# Reading a Nanobody Interface with an Invasion Protein

The starting design is a 126-residue nanobody that rests mainly through CDR2 and CDR3 on the strands of its target, an invasion protein from Phyllobacteriaceae. However plausible they look, all structures and binding effects here are computed, not measured.

Target sequence: MPGGASALSETHGDWTVNCQISGTNKVCSLSHQQFNKRSNQRLLAIELSNKTGEDATGTLALPFGLALAKGVALTVDDQKLDGSLPFRTCQVIGCLVPVAFDANVTPLLKNGTTLKIDAFAADTGQVVTFSIPLNGFSGALARTAELLAN

Starting nanobody: QVQLVESGGGPVEAGGSLRLSCAASGRTSGLQLMAWFRQAPGKEREFLSVLLLRADSTSIADSVKGRFTMSRDPAKITVYLQMNGLKPEDTAVYYCAATEFFFSWWFSSPGGYEDWGQGTQVTVSS

Folding the sequences together gives this model.
Amino acid sequence: MPGGASALSETHGDWTVNCQISGTNKVCSLSHQQFNKRSNQRLLAIELSNKTGEDATGTLALPFGLALAKGVALTVDDQKLDGSLPFRTCQVIGCLVPVAFDANVTPLLKNGTTLKIDAFAADTGQVVTFSIPLNGFSGALARTAELLAN
Amino acid sequence: QVQLVESGGGPVEAGGSLRLSCAASGRTSGLQLMAWFRQAPGKEREFLSVLLLRADSTSIADSVKGRFTMSRDPAKITVYLQMNGLKPEDTAVYYCAATEFFFSWWFSSPGGYEDWGQGTQVTVSS
């Protein structure tokens, strides 16, 4: 198919590498999603991209009902990352948090087991914890960077 | 808030070409995607193309592949849609959209974009 769009989807453990390819141009990312098994409603999504494989930026989507003013805190295994991340807005797919993992943080994710996200319930104020497995993260990040470079 | 201003629309004969531009201003430092959509009378908005700003990479919808290309000005947040081989069925209002959020499963949906231009009319005569 001449000049046809190509979609690539590769599973790396609990992460998926996705590309939309249009000629020589590619839009590629790595993602992880969790769904409620009964309702098939998305509970959590994270999408990241970067050309270098040494850092990553993207977006975290969390469910409604969280105290937006308090933001979220991230922990890789037992190592709490600096600062609280602010929610930016809520959309039909959830409440959105921009994320950026620099060259100091990215190795923790590559070598870690779990990324924990702590938020607060809007009604009770109690901590709500979400967990993202990191199995396949390093491979997915490297593959995304490789695909964007070529 | 991001403000988007499209330009370059107008009447054109079938087989002709147009280049649309969209200039972004305001709080643009957090943008991840800019996209082109179009809406023909009585139809829903149709995804045409997207630019992932941090990777400087684009994707274009199958319906216009080979005729339309998306690009950007590397010096500023301005994107272009080059439209060649225009047909009467390309007649529509063309919209620029932008978002701080990128999901590979959502960037072709109008609901994935917070910021929209006013649109520019393209009218292709036969």

Numbering runs sequentially along each chain, without an antibody scheme. In CDR3, F101 lies against target T59, R88, T89, L96 and P98, F102 meets target V27 and S29, and F103 covers target A45, E47, T59, A61, I93 and L96. Binder E100 forms a salt bridge with target R88. In CDR2, L52 touches target V27, while S57 hydrogen-bonds to the backbone of target K26. This design is the first lead.

## S104Y/F107V

Problem: What happens when CDR3 gains a ring at one position and loses one at another?

Solution: S104Y/F107V is predicted to strengthen binding and becomes the current lead. Tyrosine keeps serine's contact with target N18 and its backbone hydrogen bond to target E47, trading the side-chain bond to E47 for one to target Q33. Valine only grazes target Q20, where phenylalanine rested. Contacts also shift elsewhere, and neither substitution can be credited alone.

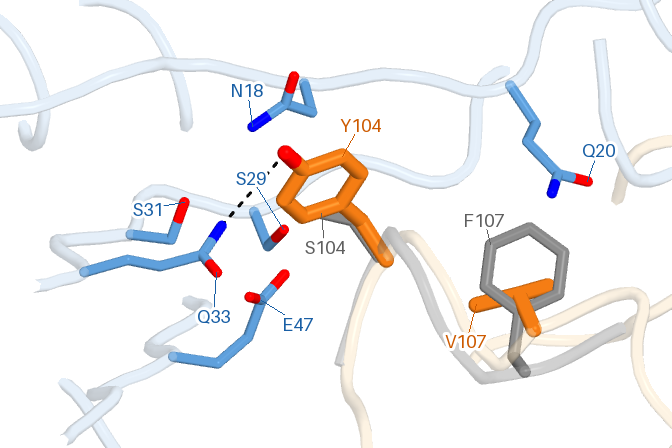
S104Y/F107V near target N18, Q20, Q33 and E47, with old side chains gray, new ones orange and target residues blue. The close-ups each come from a single predicted structure, whose polar contacts are dashed; the text counts only contacts that most of the models share.

## F103D

Problem: Can aspartate replace phenylalanine at CDR3 position 103?

Solution: F103D is predicted to destabilize the complex severely. Phenylalanine covers target E47, T59, A61, I93 and L96, whereas the variant cannot be placed reliably. A negative charge probably suits neither this largely nonpolar patch nor its glutamate.

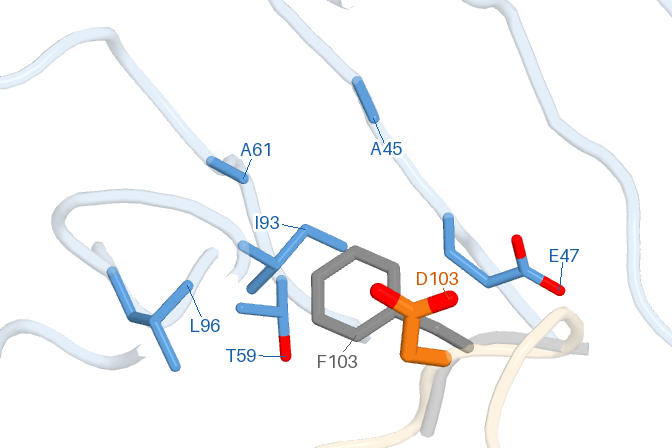
F103D, laid onto the earlier design's pose, with target E47, A61, I93 and L96.

## V50A

Problem: How does trimming a CDR2 valine to alanine affect the complex?

Solution: Predicted binding is much weaker with V50A. Binder V50 touches target V27 in the current lead, and no dependable arrangement emerges with alanine. The two lost methyl groups may fill space at this hydrophobic contact or support the loop.

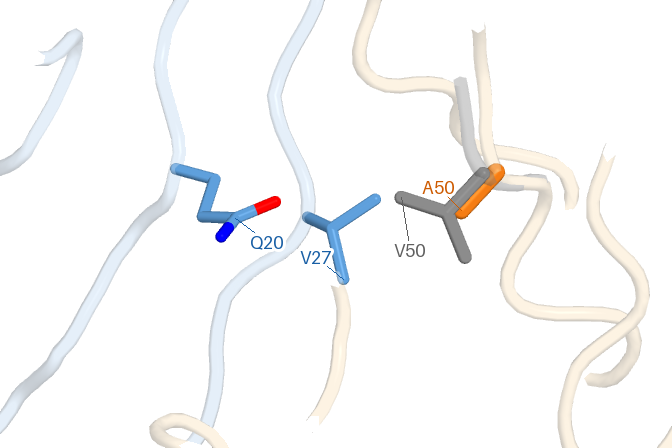
V50A beside target Q20 and V27.

## R27Y/F103G

Problem: What follows from tyrosine in CDR1 together with glycine in CDR3?

Solution: R27Y/F103G is computed to be highly unfavorable, leaving the binding geometry uncertain. Tyrosine removes a positive charge near target R88, while glycine deletes the ring lying against target A61, I93 and L96. The missing ring is the likelier cause, although the pair does not separate the effects.

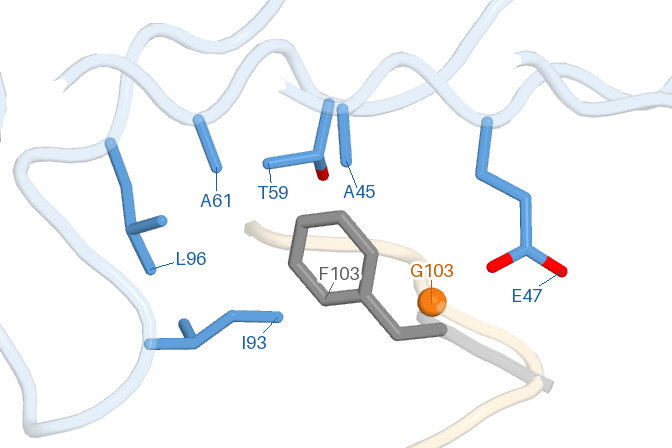
F103G with target E47, A61, I93 and L96.

## F103T

Problem: Does uncharged, branched threonine suit binder position 103?

Solution: F103T is expected to reduce affinity sharply, and the model finds no convincing placement. Threonine is probably too short to span the patch from target T59 to I93. Aspartate, glycine and threonine all lack phenylalanine's broad nonpolar face, which suggests a shared explanation beyond charge.

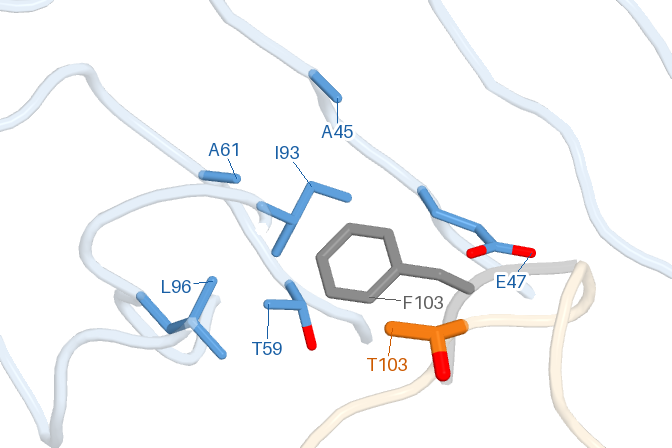
F103T with target T59, A61, I93 and L96.

## T58P/Y104S

Problem: What if proline enters CDR2 while position 104 returns to serine?

Solution: T58P/Y104S is predicted to weaken binding greatly. In the current lead, T58 skims target N25, K26 and V27, and Y104 engages target N18, Q33 and E47; the variant's contacts cannot be assigned. Serine is accommodated in the starting design, so proline's rigid backbone is a suspect, though it is not tested alone.

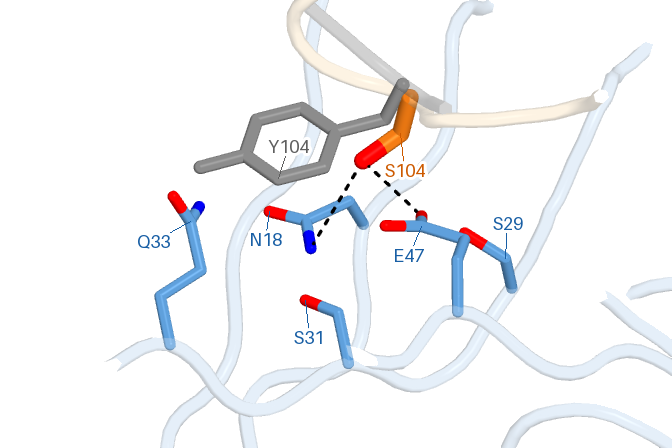
Y104S near target N18, Q33 and E47.

## R54K

Problem: Are arginine and lysine interchangeable at this CDR2 position?

Solution: With R54K, predicted binding is weaker. Arginine forms a salt bridge with target D55 and a hydrogen bond with target T57, while lysine merely brushes T57. The charge is unchanged, so arginine's reach and forked hydrogen-bonding group appear to matter.

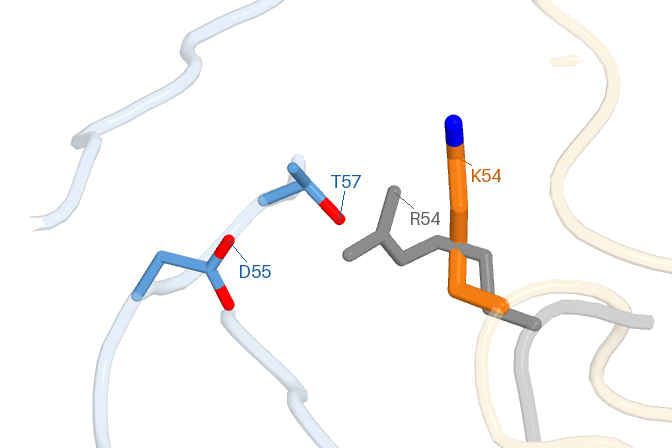
R54K beside target D55 and T57.

## R54H/F101S

Problem: How do histidine in CDR2 and serine in CDR3 fare together?

Solution: R54H/F101S is predicted to destabilize the complex greatly, and no reliable structure results. It removes both the arginine paired with target D55 and the ring against target T59, R88, T89 and L96. Either loss could contribute.

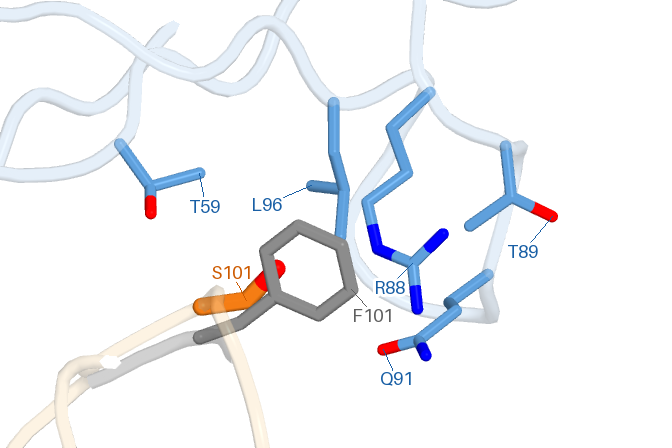
F101S among target T59, R88, T89 and L96.

## L52V/F102W

Problem: What happens when one side chain beside target V27 shrinks and another grows?

Solution: L52V/F102W is computed to be strongly unfavorable. Binder L52 reaches target V27 and L148, and binder F102 lies along target V27, C28, S29 and S49. The variant has no trustworthy placement; valine may fall short, tryptophan may crowd the strand, or both.

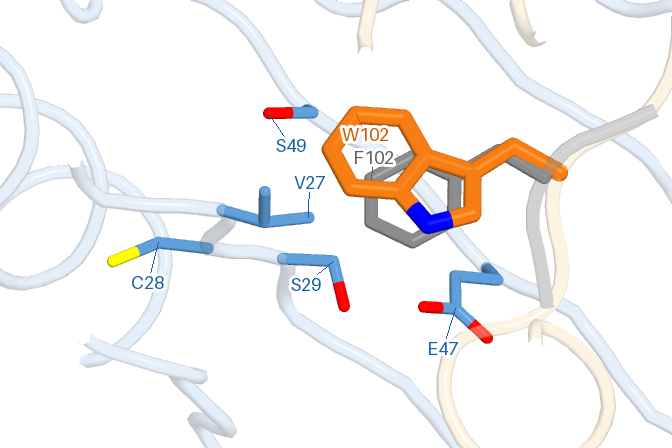
F102W near target V27, C28, S29 and S49.

## S108Q

Problem: What does a longer polar side chain do at CDR3 position 108?

Solution: S108Q is expected to enhance affinity greatly and joins S104Y/F107V in the current lead. Serine hydrogen-bonds to the backbone of target G3. Glutamine instead bonds to both the backbone of target G4 and target Q20. Its length plausibly lets it link the target's N-terminal loop to a strand, outweighing a lost contact between binder K65 and target S22.

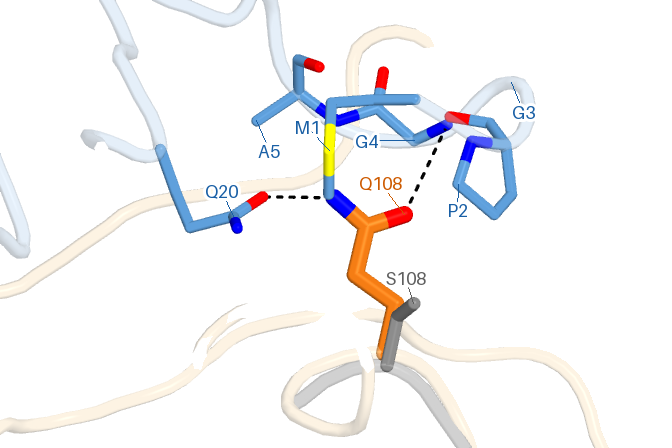
S108Q with target G3, G4, A5 and Q20.

## F102Y

Problem: Does adding a hydroxyl to the CDR3 ring at position 102 matter?

Solution: F102Y is predicted to stabilize the complex and is carried forward. Tyrosine retains phenylalanine's contacts with target V27, C28, S29 and S49 and adds hydrogen bonds to the backbone of C28 and S29. The gain likely comes from satisfying polar groups on that strand without giving up the ring's fit.

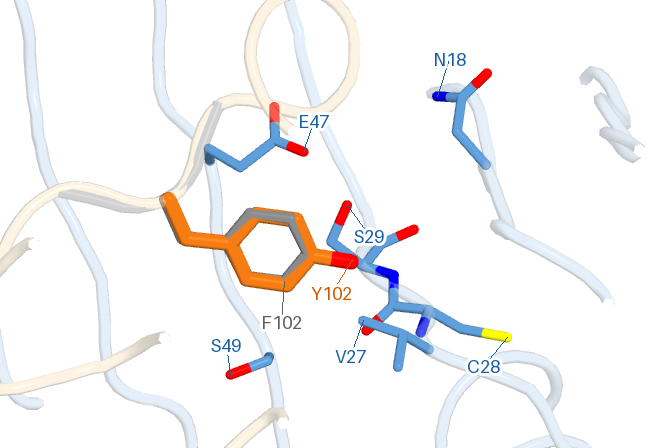
F102Y alongside target V27, C28, S29 and S49.

## W106L

Problem: Can leucine stand in for tryptophan at CDR3 position 106?

Solution: Predicted binding is stronger with W106L, which enters the current lead. Tryptophan touches target V92 and I93, whereas leucine meets only I93. An aliphatic side chain suits that neighbor, but the contacts do not explain the improvement.

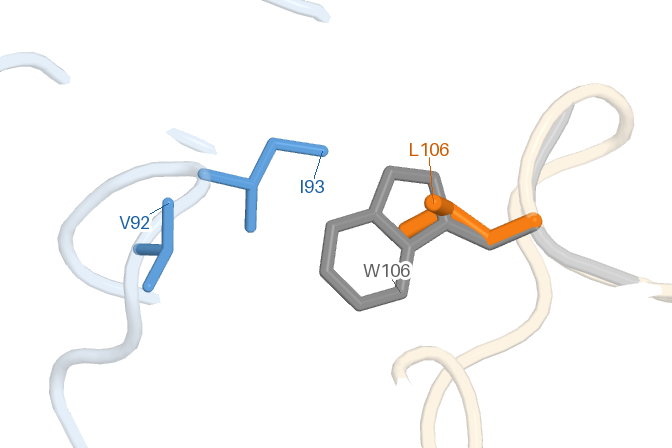
W106L beside target V92 and I93.

## F101I

Problem: How does isoleucine compare with phenylalanine at CDR3 position 101?

Solution: F101I is expected to reduce affinity steeply. The ring spreads across target T59, R88, T89, Q91 and L96, and without it the nanobody's placement is unresolved. Isoleucine is also hydrophobic, so the ring's flat shape and size seem important.

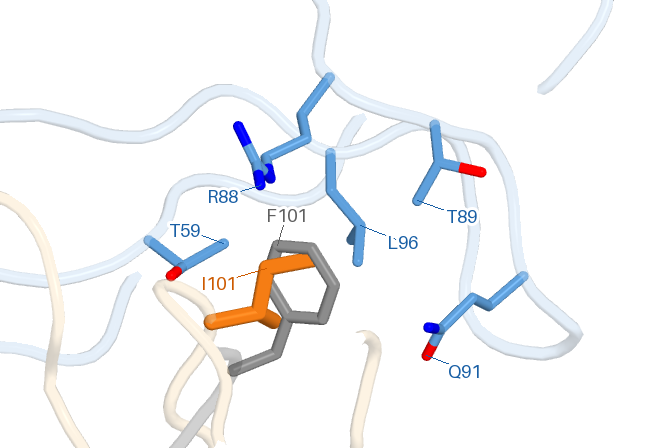
F101I among target T59, R88, T89, Q91 and L96.

## L52V

Problem: What does this CDR2 substitution do by itself?

Solution: L52V alone is predicted to weaken binding greatly. Valine still touches target V27 but no longer reaches the helix residue L148. Binder A55 also loses target L148, binder Y102 loses target V27, and binder S59 loses its bond to target I21, although binder T58 gains a backbone bond to target K26. Leucine may therefore seat its neighbors, and the earlier pair cannot be blamed on F102W.

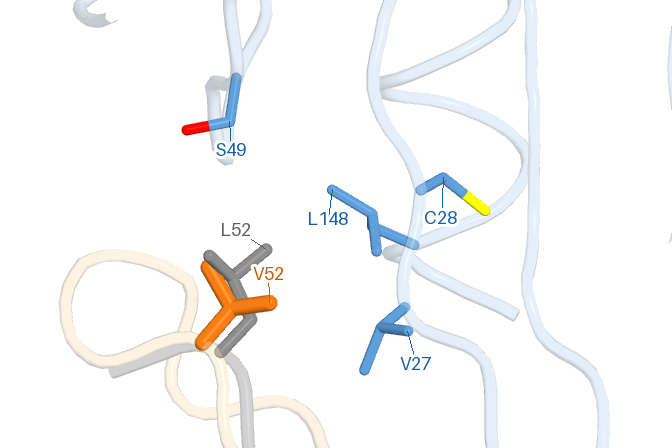
L52V with target V27, C28, S49 and L148.

## S57A

Problem: What is the effect of removing a serine hydroxyl from CDR2?

Solution: S57A is computed to be very unfavorable, with no well-defined bound arrangement. Serine hydrogen-bonds to the backbone of target K26, which alanine's methyl group cannot do. That bond may hold CDR2 against the strand.

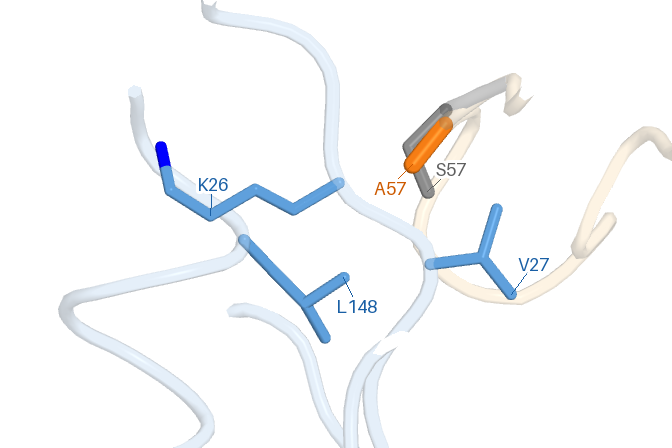
S57A, laid onto the earlier design's pose, with target K26, V27 and L148.

## R54K/Y104M

Problem: How does lysine in CDR2 combine with methionine in CDR3?

Solution: Predicted binding is far weaker for R54K/Y104M, whose position on the target is uncertain. It replaces the arginine paired with target D55 and the ring against target N18, S31 and E47. R54K alone costs less in an earlier lead, hinting that flexible methionine adds to the loss.

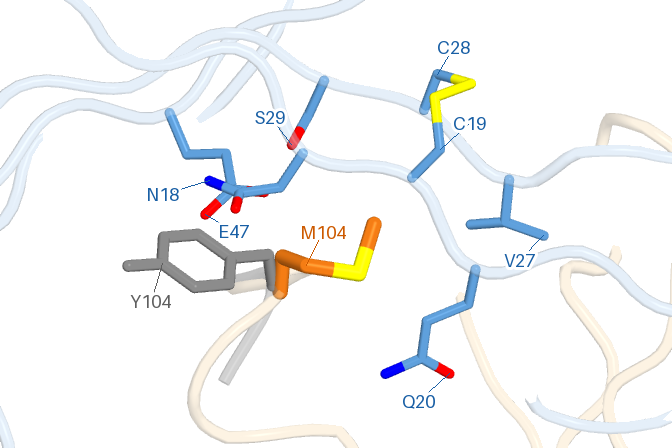
Y104M near target N18, Q20 and E47.

## L106R

Problem: What happens when CDR3 position 106 takes a positive charge?

Solution: L106R leaves predicted binding about the same, so leucine stays. Arginine keeps the contact with target I93 and adds a hydrogen bond to target Q91. The cost of ordering a long side chain and stripping its water may offset that bond.

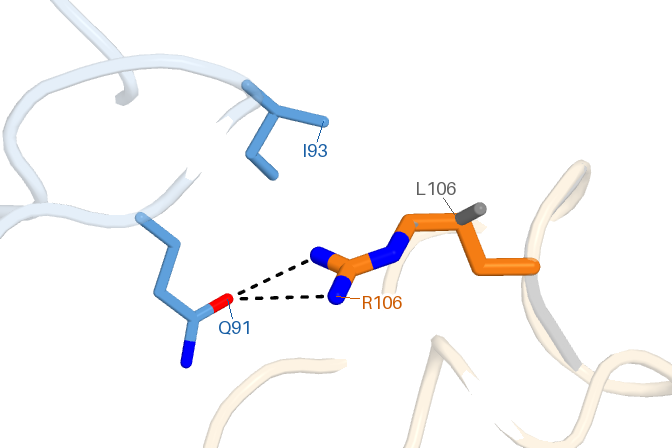
L106R beside target Q91 and I93.

## R27E

Problem: Does reversing a CDR1 charge alter binding?

Solution: R27E is computed to be roughly neutral and is not kept. Arginine sits near the similarly charged target R88, while glutamate forms a salt bridge with it. Water may screen this pair, and binder E100 already gives target R88 a partner.

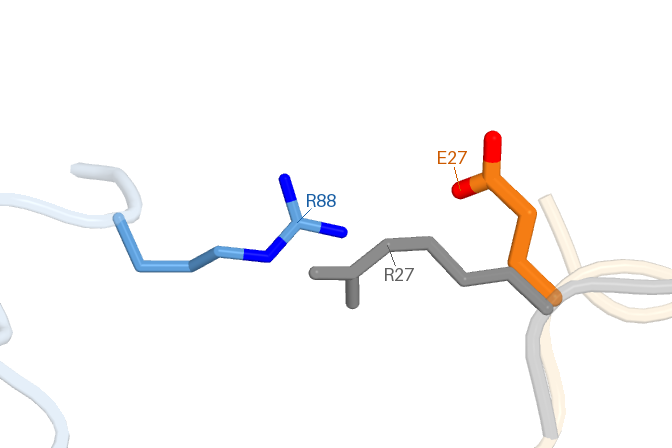
R27E beside target R88.

## S104Y/F107V/S108Q/F102Y/W106L

The best design overall carries these five substitutions. Its predicted binding is far stronger than that of the starting nanobody, and its interface is modelled with confidence.

Final nanobody: QVQLVESGGGPVEAGGSLRLSCAASGRTSGLQLMAWFRQAPGKEREFLSVLLLRADSTSIADSVKGRFTMSRDPAKITVYLQMNGLKPEDTAVYYCAATEFYFYWLVQSPGGYEDWGQGTQVTVSS

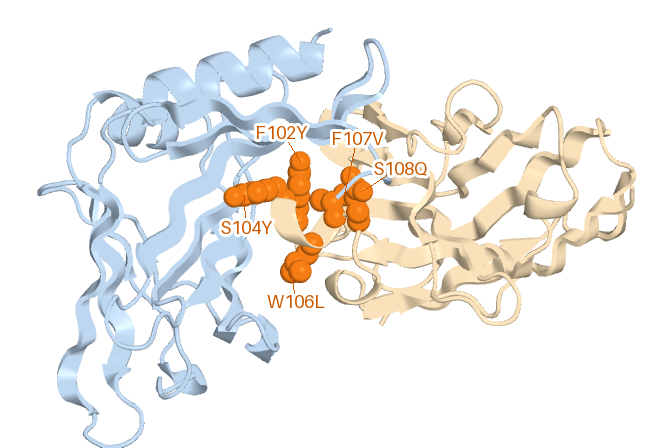
The whole final complex, with the target pale blue, the binder pale orange and side chains that differ from the start as orange spheres.

## What this target wants from a binder

The predictions favor an aromatic core in CDR3: phenylalanine at 101 against target R88, T89 and L96, and at 103 over target A61, I93 and L96. They also favor polar groups that reach the target's backbone, with tyrosine at 102 for target C28 and S29, and glutamine at 108 between the target's N-terminal loop and Q20. Binder Y104 and V107 are supported as a pair. Position 106 is more permissive, with leucine preferred to tryptophan and arginine doing about as well as leucine.

In CDR2, the predictions favor valine at 50 and leucine at 52 around target V27, arginine at 54 for target D55, and serine at 57 for the backbone of target K26.

They argue against removing the rings at 101 and 103 or trimming these CDR2 side chains, even by conservative substitutions. An extra polar contact is not always a gain: those offered by binder E27 and R106 leave expected affinity essentially unchanged.